Student: The target is the pterin-binding domain-containing protein from Nitrospinota, and the binder is a 67-residue minibinder.
Target sequence: MKAGAKIINDITGFQKFPEMADVISMFGAGVVLMHMQGSPVNMQKNPSYKNVVQEVKEFLEKSINISKGAGILSDQIAIDPGIGFGKNQKHNLEILNKLEMFIELGKPILIGVSRKSLLETY
Starting binder: QKKRTETVLLIFRGRSYIAEFEVSDDNVRVLSIRRAGSGSVSSSRREEILEFFDKNRPALLPIFQLQ

Predicted structure:
Amino acid sequence: MKAGAKIINDITGFQKFPEMADVISMFGAGVVLMHMQGSPVNMQKNPSYKNVVQEVKEFLEKSINISKGAGILSDQIAIDPGIGFGKNQKHNLEILNKLEMFIELGKPILIGVSRKSLLETY
Amino acid sequence: QKKRTETVLLIFRGRSYIAEFEVSDDNVRVLSIRRAGSGSVSSSRREEILEFFDKNRPALLPIFQLQ
């Protein structure tokens, strides 16, 4: 019994491993497509965007299209803009202030708001 | 057996909710769902959100493990 859920959670929204979308489609499972710039080991080194909200939206739209192309149904898809994943405080706040831009993608939006670690940083 | 609480902001059908989950090594269980602002959650909307989380249960655990 491998942890198949860990395999299913491709934090690149299938963009590094698009074949995982085929696997998800076969099982009829839900998927959460998340944005991250970089990788877990380097994502906070110097995150940079020209327009973080637009870039995250475009990334998620591409991931949605990959999912649909693999046969994942619309009601199986949710999105996550990836607060704190390859983003500084300014980027995170811009995303939170403009969440309506992500509503246009037509999927439920999940945002993890784990919070005491931010307070303990200072 | 390690258990912890995770909190998620959910935007679902045009409204914002706060959901709390109990997370263990191999399970995710919904503890509560409330409006992010004022107001209450109707029974029918609560059922819709619970069904949504049930369909997405396999995807939730890995997301919480990254946090």

Tutor: Every structure and every outcome we discuss is computed, not measured; the binding effects are plausible, but they remain predictions.

Student: The first variant is L60M, on the binder's helix. In the starting design, which is our first reference, L60 only grazes the target's L110. Does L60M make this binder stickier to the target?

Tutor: No, about equally sticky, by prediction, so the starting design stays the reference. M60 has no lasting contact with the target, while the binder's Q67 now rests on the target's F85. Leucine and methionine are both greasy and similar in size, which probably explains why so little changes.

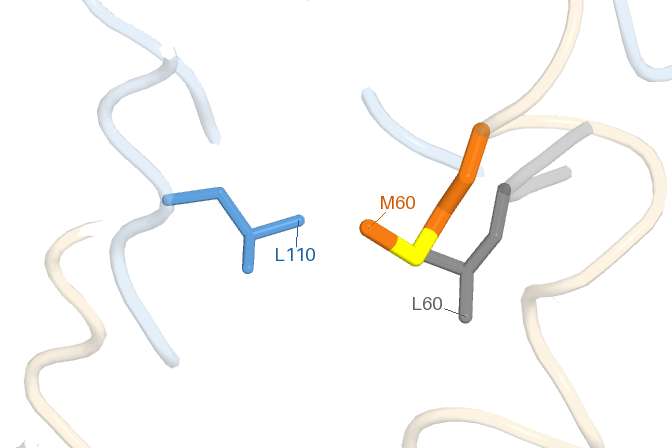
Close-up of L60M, with the old side chain in gray, the new one in orange and the target's L110 in blue. Each close-up shows one of several predicted models, with close polar atoms joined by dashes; a bond that most other predictions lack is treated as absent in the text.

Student: Next come two helix substitutions together, A59S and I63L. A59 lies against the target's V31 and V32, and I63 against V32. Rate the pair as a modification to the binder's binding.

Tutor: Beneficial, most likely, with a plain predicted gain, so both substitutions carry forward into the new reference. S59 still sits against V32, L63 makes only light contact with the target's D80 and F85, and the binder's N56 now reaches V32 as well. Serine's small polar side chain may suit this edge of the site, but the two changes came together, so neither can claim the gain yet.

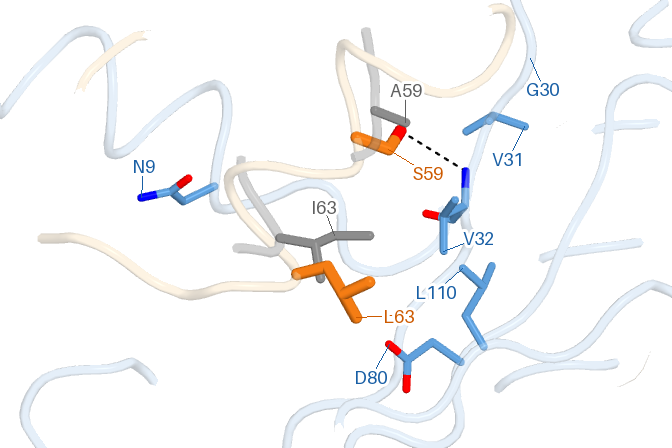
Close-up of A59S and I63L, drawn with the target's N9, G30, V31, V32, D80 and L110.

Student: P62A is the next variant, one helix residue before position 63. In the reference, P62 leans on the target's N9. Is binding to the target preserved, improved, or reduced following P62A?

Tutor: Improved, according to the prediction, and plainly so. A62 joins the reference. Yet the shorter side chain no longer has a stable partner on the target, so the contacts don't explain the gain. One possibility is that it comes from within the binder, since alanine generally suits a helix better than proline does.

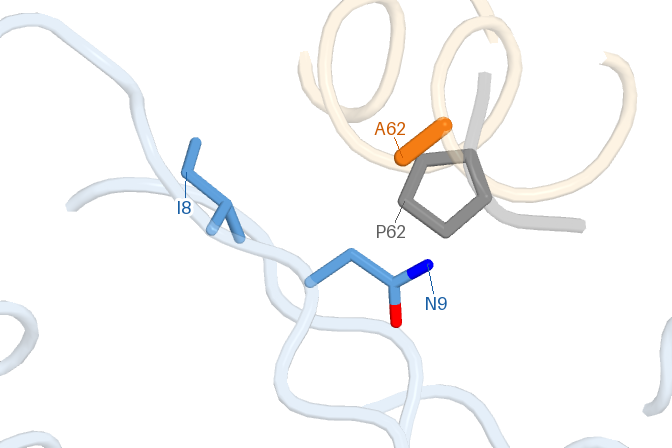
Close-up of P62A, drawn with the target's I8 and N9.

Student: Now L63I, which puts isoleucine back at position 63 while keeping S59 and A62. L63 currently rests on the target's M34 and F85. Would L63I likely compromise the hold of the binder on the target?

Tutor: Unlikely; the hold would probably tighten, again by a plain margin. The reference now carries I63. This side chain packs against V32 and M34, giving up F85. Isoleucine's branched shape probably fills this greasy spot better than leucine's. It also suggests that I63L was not the helpful half of the earlier pair, which points toward A59S, though the background had changed by then.

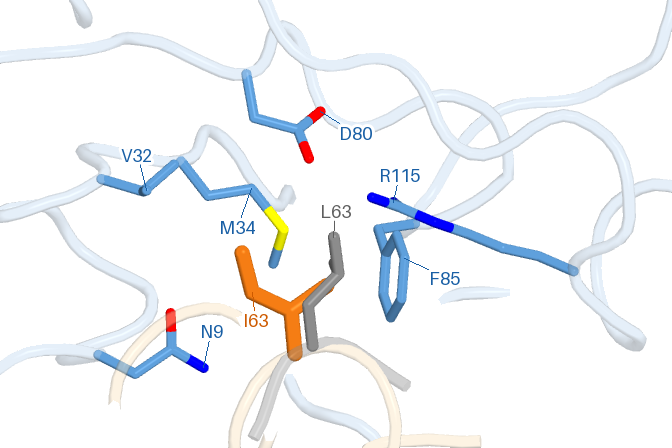
Close-up of L63I, drawn with the target's N9, V32, M34, D80, F85 and R115.

Student: What about R4H, near the start of the binder's first strand? R4 has no stable contact with the target. How would binding to the target shift if the binder took on R4H?

Tutor: It would probably not shift, so R4 stays in the reference. H4 finds no lasting partner on the target either. A side chain that works away from the interface can often change without much effect, and that is the likely reading here.

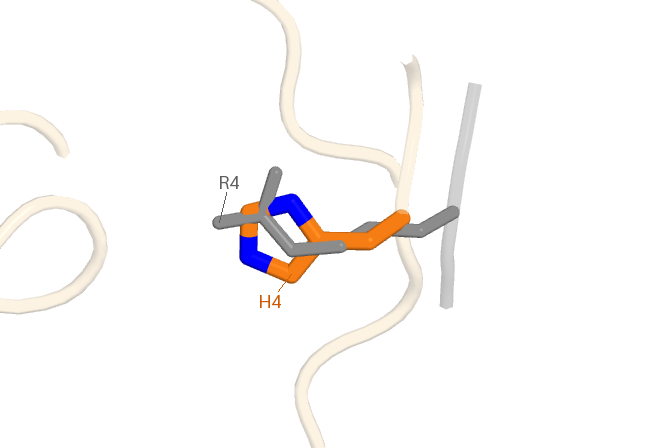
Close-up of R4H, where no target residue is close enough to be drawn.

Student: Back to position 60 with L60D. In the current reference, L60 packs against the target's L110. Tighter or looser binding after L60D?

Tutor: Looser, and the predicted loss is large, so L60 stays. The model doesn't settle on a reliable placement for this variant, so there are no new contacts to trust. The likely problem is a negative charge where a greasy side chain had faced leucine. Methionine, which is uncharged, was tolerated at the same position.

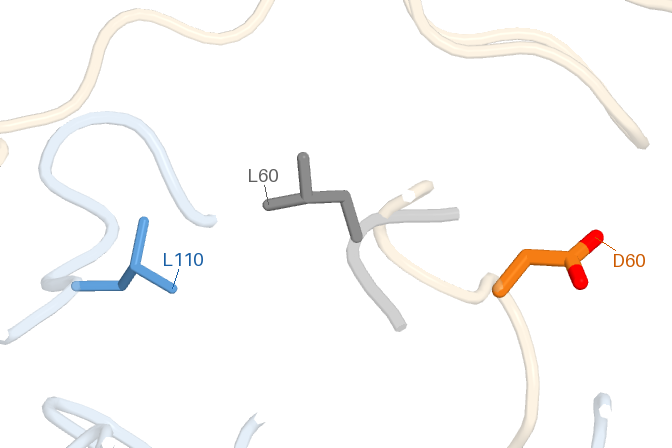
Close-up of L60D, with the variant laid onto the earlier design's pose and the target's L110 drawn.

Student: F52L is next, also on the helix. F52 covers the target's A78, P108 and L110. Does F52L make this binder stickier to the target?

Tutor: No, less sticky, with a plain predicted loss, so F52 is kept. L52 holds on to P108 but loses A78 and L110. Leucine is smaller than phenylalanine and lacks its flat aromatic ring, so it probably covers less of this greasy patch.

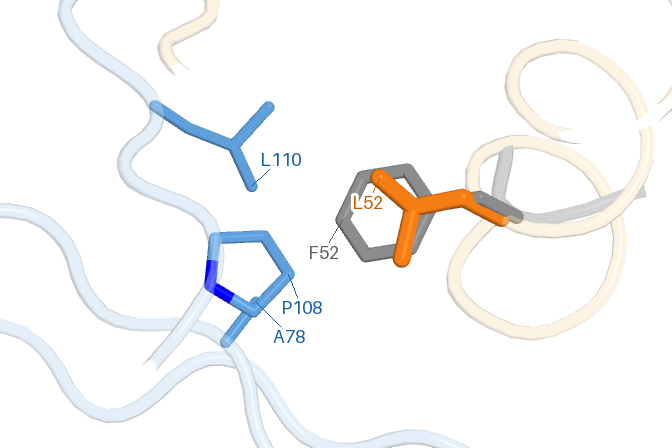
Close-up of F52L, drawn with the target's A78, P108 and L110.

Student: This variant pairs E6D on the first strand with F53L on the helix. E6 hydrogen-bonds to the target's S114, and F53 just brushes L110. Rate the pair as a modification to the binder's binding.

Tutor: Harmful, most likely, and by a large margin, so the reference is unchanged. D6 still hydrogen-bonds to S114, and L53 loses only the faint touch that F53 had. Those contacts don't account for so large a predicted drop, and the pair can't be separated, so the cause stays open.

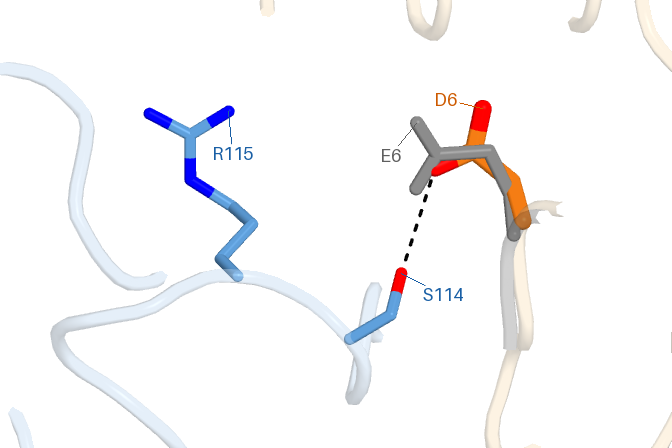
Close-up of E6D, drawn with the target's S114 and R115.

Student: E6D returns, this time with L9A, also on the first strand. E6 bonds to S114 as before. L9 pairs backbone to backbone with the target's I111 and also packs its side chain there. Is binding to the target preserved, improved, or reduced following the two changes?

Tutor: Reduced, with a large predicted loss; the reference keeps E6 and L9. A9 retains the backbone pairing with I111 but not the side-chain packing, and D6 now has only a weak contact with S114. Alanine is probably too small to cover I111, though E6D may share the blame.

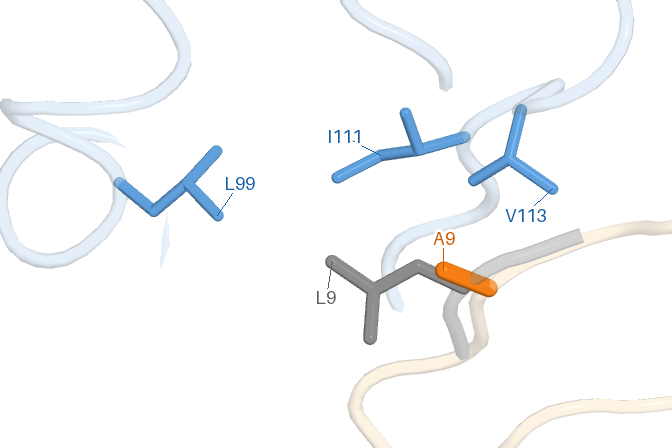
Close-up of L9A, drawn with the target's L99, I111 and V113.

Student: Now two neighbors on that strand change together, L10F and I11L. L10 packs on the target's L110. I11 reaches L99, I103 and I109, and its backbone pairs with I109. Would these changes likely compromise the hold of the binder on the target?

Tutor: Yes, likely compromising it, and severely, so L10 and I11 remain. The model offers no dependable arrangement for the variant, so its contacts can't be read. Both new side chains are still greasy, which suggests that size and shape matter here, but the prediction can't say which substitution does the damage.

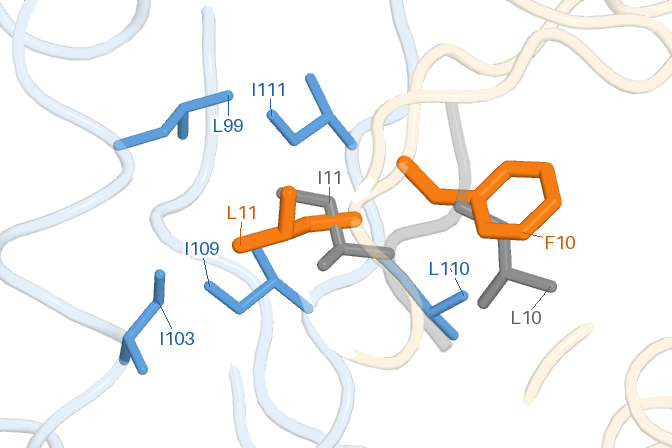
Close-up of L10F and I11L, drawn with the target's L99, I103, I109, L110 and I111.

Student: E6T tests position 6 alone. E6 has its hydrogen bond to the target's S114. How would binding to the target shift if the binder took on E6T?

Tutor: It would likely weaken, by a plain margin, so E6 stays. T6 has no lasting contact with the target, and a new touch between the binder's P58 and the target's I8 doesn't make up for it. Threonine is shorter and uncharged, so the lost bond to S114 is the likely reason.

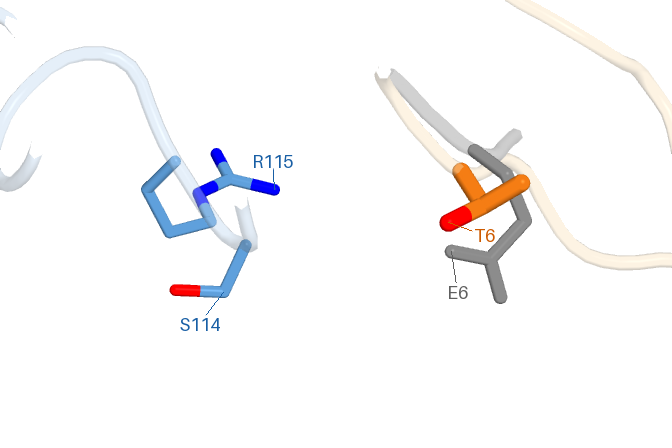
Close-up of E6T, drawn with the target's S114 and R115.

Student: Position 63 again, now with I63V. I63 packs against the target's V32 and M34. Tighter or looser binding after I63V?

Tutor: Looser, with a large predicted loss, so I63 is retained. V63 has only light contact with the target's I11, V32, M34 and D80, although the binder's S59 gains V31. Valine is slightly smaller than isoleucine, and it probably leaves this spot underfilled.

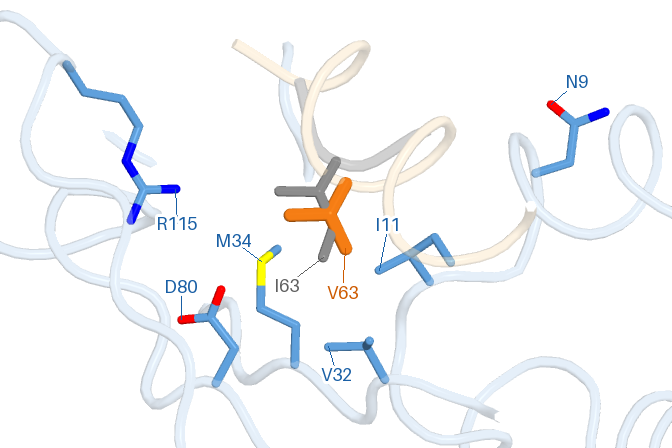
Close-up of I63V, drawn with the target's N9, I11, V32, M34, D80 and R115.

Student: Another pair: L9N on the strand and I63R on the helix. L9 pairs with and packs on the target's I111, while I63 sits against V32 and M34. Does the pair make this binder stickier to the target?

Tutor: No, less sticky, and the predicted loss is large. The reference holds. The binder's new N9 keeps the backbone pairing with I111 but loses the packing. R63 touches M34 and forms a salt bridge with the target's D80, while the binder's F52 loses L110. The new salt bridge evidently doesn't rescue the variant. Polar side chains in greasy spots are the likely trouble, but the two effects can't be told apart.

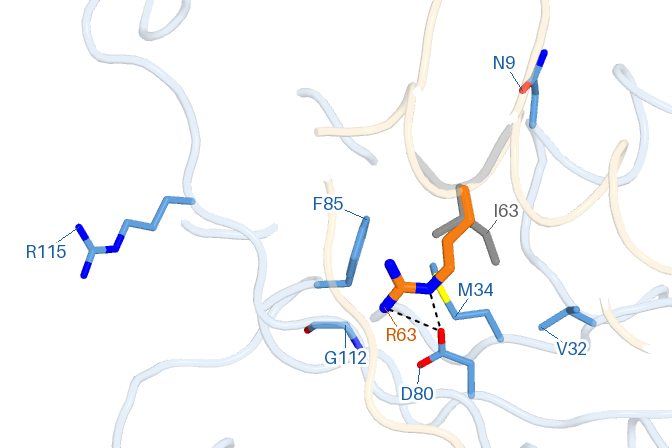
Close-up of I63R, drawn with the target's N9, V32, M34, D80, F85, G112 and R115.

Student: I11P places a proline in the first strand. The binder's I11 packs on the target's L99, I103 and I109, and its backbone pairs with I109. Rate I11P as a modification to the binder's binding.

Tutor: Harmful, most likely, with a large predicted loss, so I11 stays. No trustworthy placement emerges for the variant, which leaves its contacts unknown. Proline is rigid and fits poorly into paired strands, so it probably disturbs the pairing as well as removing a larger greasy side chain.

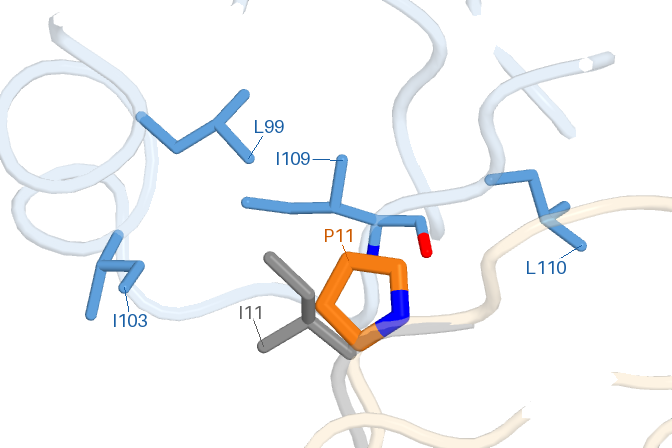
Close-up of I11P, with the variant laid onto the earlier design's pose and the target's L99, I103, I109 and L110 drawn.

Student: Next is L66M, near the end of the helix. The binder's L66 packs against the target's I11 and F85. Is binding to the target preserved, improved, or reduced following L66M?

Tutor: Preserved, by prediction, and L66 remains in the reference. M66 keeps I11 and F85 and adds the target's M36 and P40. The extra contacts bring no predicted gain. Both residues are greasy and of similar size, so the swap is probably close to even.

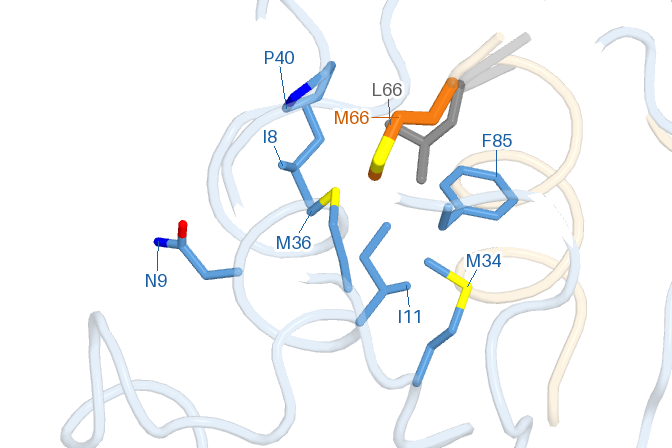
Close-up of L66M, drawn with the target's I8, N9, I11, M34, M36, P40 and F85.

Student: P58Y puts a large aromatic residue on the helix, where P58 has no stable contact with the target. Would P58Y likely compromise the hold of the binder on the target?

Tutor: Unlikely; the hold probably stays the same, and so does the reference. Y58 now lies against the target's I7. That single added contact, probably at the margin of the interface, seems to contribute little.

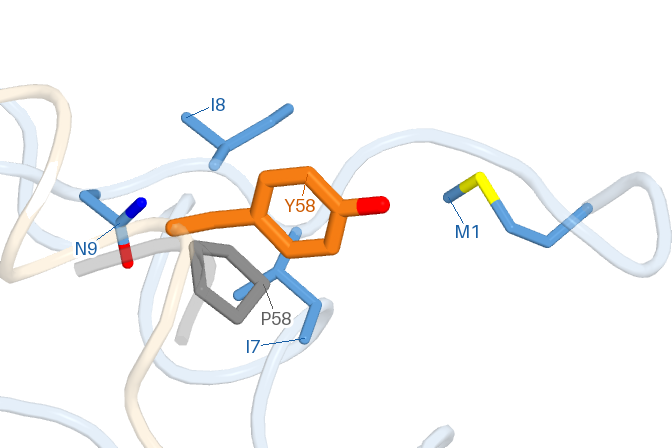
Close-up of P58Y, drawn with the target's M1, I7, I8 and N9.

Student: Here E6Q comes with Q67N, at the binder's last residue. E6 hydrogen-bonds to the target's S114, and Q67 rests on F85. How would binding to the target shift if the binder took on both?

Tutor: It would likely weaken, by a plain margin, so neither change is kept. Q6 loses the bond to S114 and only skims G112 and V113, while N67 has a fainter touch on F85. Two contacts appear elsewhere: the binder's E20 forms a salt bridge with the target's R115, and S59 hydrogen-bonds to the target's N9. They don't offset the loss. Glutamine lacks glutamate's charge, which may matter at position 6, but the pair leaves that unproven.

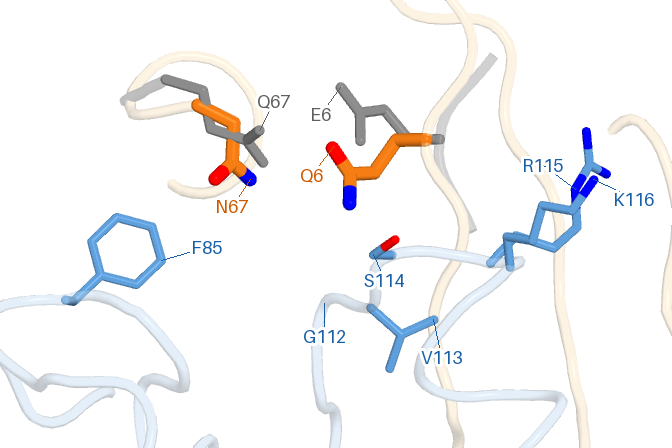
Close-up of E6Q and Q67N, drawn with the target's F85, G112, V113, S114, R115 and K116.

Student: E20D is on the second strand. In the reference, E20 has no stable contact with the target. Tighter or looser binding after E20D?

Tutor: Neither, really, as far as the prediction shows, so E20 stays. D20 doesn't gain a stable contact. The negative charge is kept and the position lies outside the main contacts, so little change is unsurprising.

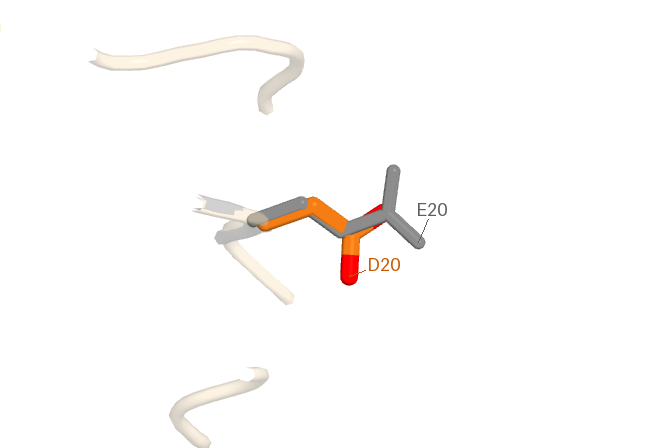
Close-up of E20D, where no target residue is close enough to be drawn.

Student: And Q67E, a change at the last residue alone? Q67 packs on the target's F85. Does Q67E make this binder stickier to the target?

Tutor: No, about equally sticky, by prediction, and Q67 is kept. E67 has only a light touch on F85. This end of the chain probably adds little to the hold, so weakening that contact costs nothing noticeable.

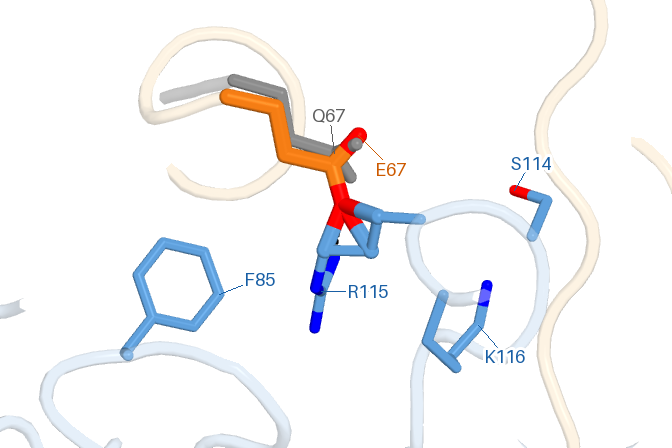
Close-up of Q67E, drawn with the target's F85, S114, R115 and K116.

Student: Which design stands as the overall best?

Tutor: The reference reached with L63I. It differs from the start by A59S and P62A, with isoleucine at 63 as in the original, and its predicted gain over the start is large.
Final binder: QKKRTETVLLIFRGRSYIAEFEVSDDNVRVLSIRRAGSGSVSSSRREEILEFFDKNRPSLLAIFQLQ

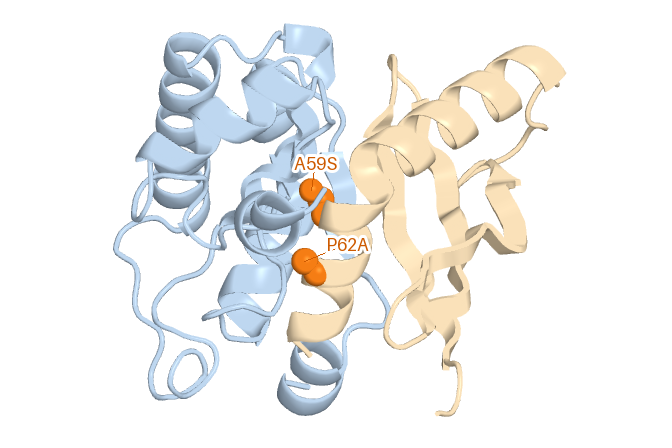
The whole final complex, with the target in pale blue, the binder in pale orange and the side chains that differ from the start as orange spheres.

Student: So what does this target want from a binder?

Tutor: The predictions favor a greasy strand laid along the target's I109 to V113, backed by a helix that covers the neighboring surface. On the strand, binder residues T7, L9 and I11 pair through their backbones with the target's V113, I111 and I109. Keep I11: proline there is predicted to be very damaging, and leucine failed alongside L10F. Keep L9 greasy too, since alanine and asparagine both appeared in much weaker variants, though always with a second change.

At position 6, keep glutamate for its bond to the target's S114. Threonine alone weakens the predicted hold. Aspartate and glutamine appeared only in losing pairs, so their own effects are less certain.

On the helix, position 52 wants a large aromatic side chain over A78, P108 and L110. Position 60 accepts leucine or methionine but not a negative charge. Position 63 is demanding: isoleucine is favored over leucine and valine against V32 and M34, and arginine did badly in a pair despite its salt bridge. Serine at 59 and alanine at 62 belong to the best design, although the contacts don't explain the alanine's benefit. Position 66 takes leucine or methionine equally well.

Positions 4, 20, 58 and 67 tolerated the single changes tried, so they offer freedom but, so far, no predicted gain. The main things to avoid are charge or undersized side chains in the greasy core, and proline in the pairing strand. An added contact alone is no promise of tighter binding.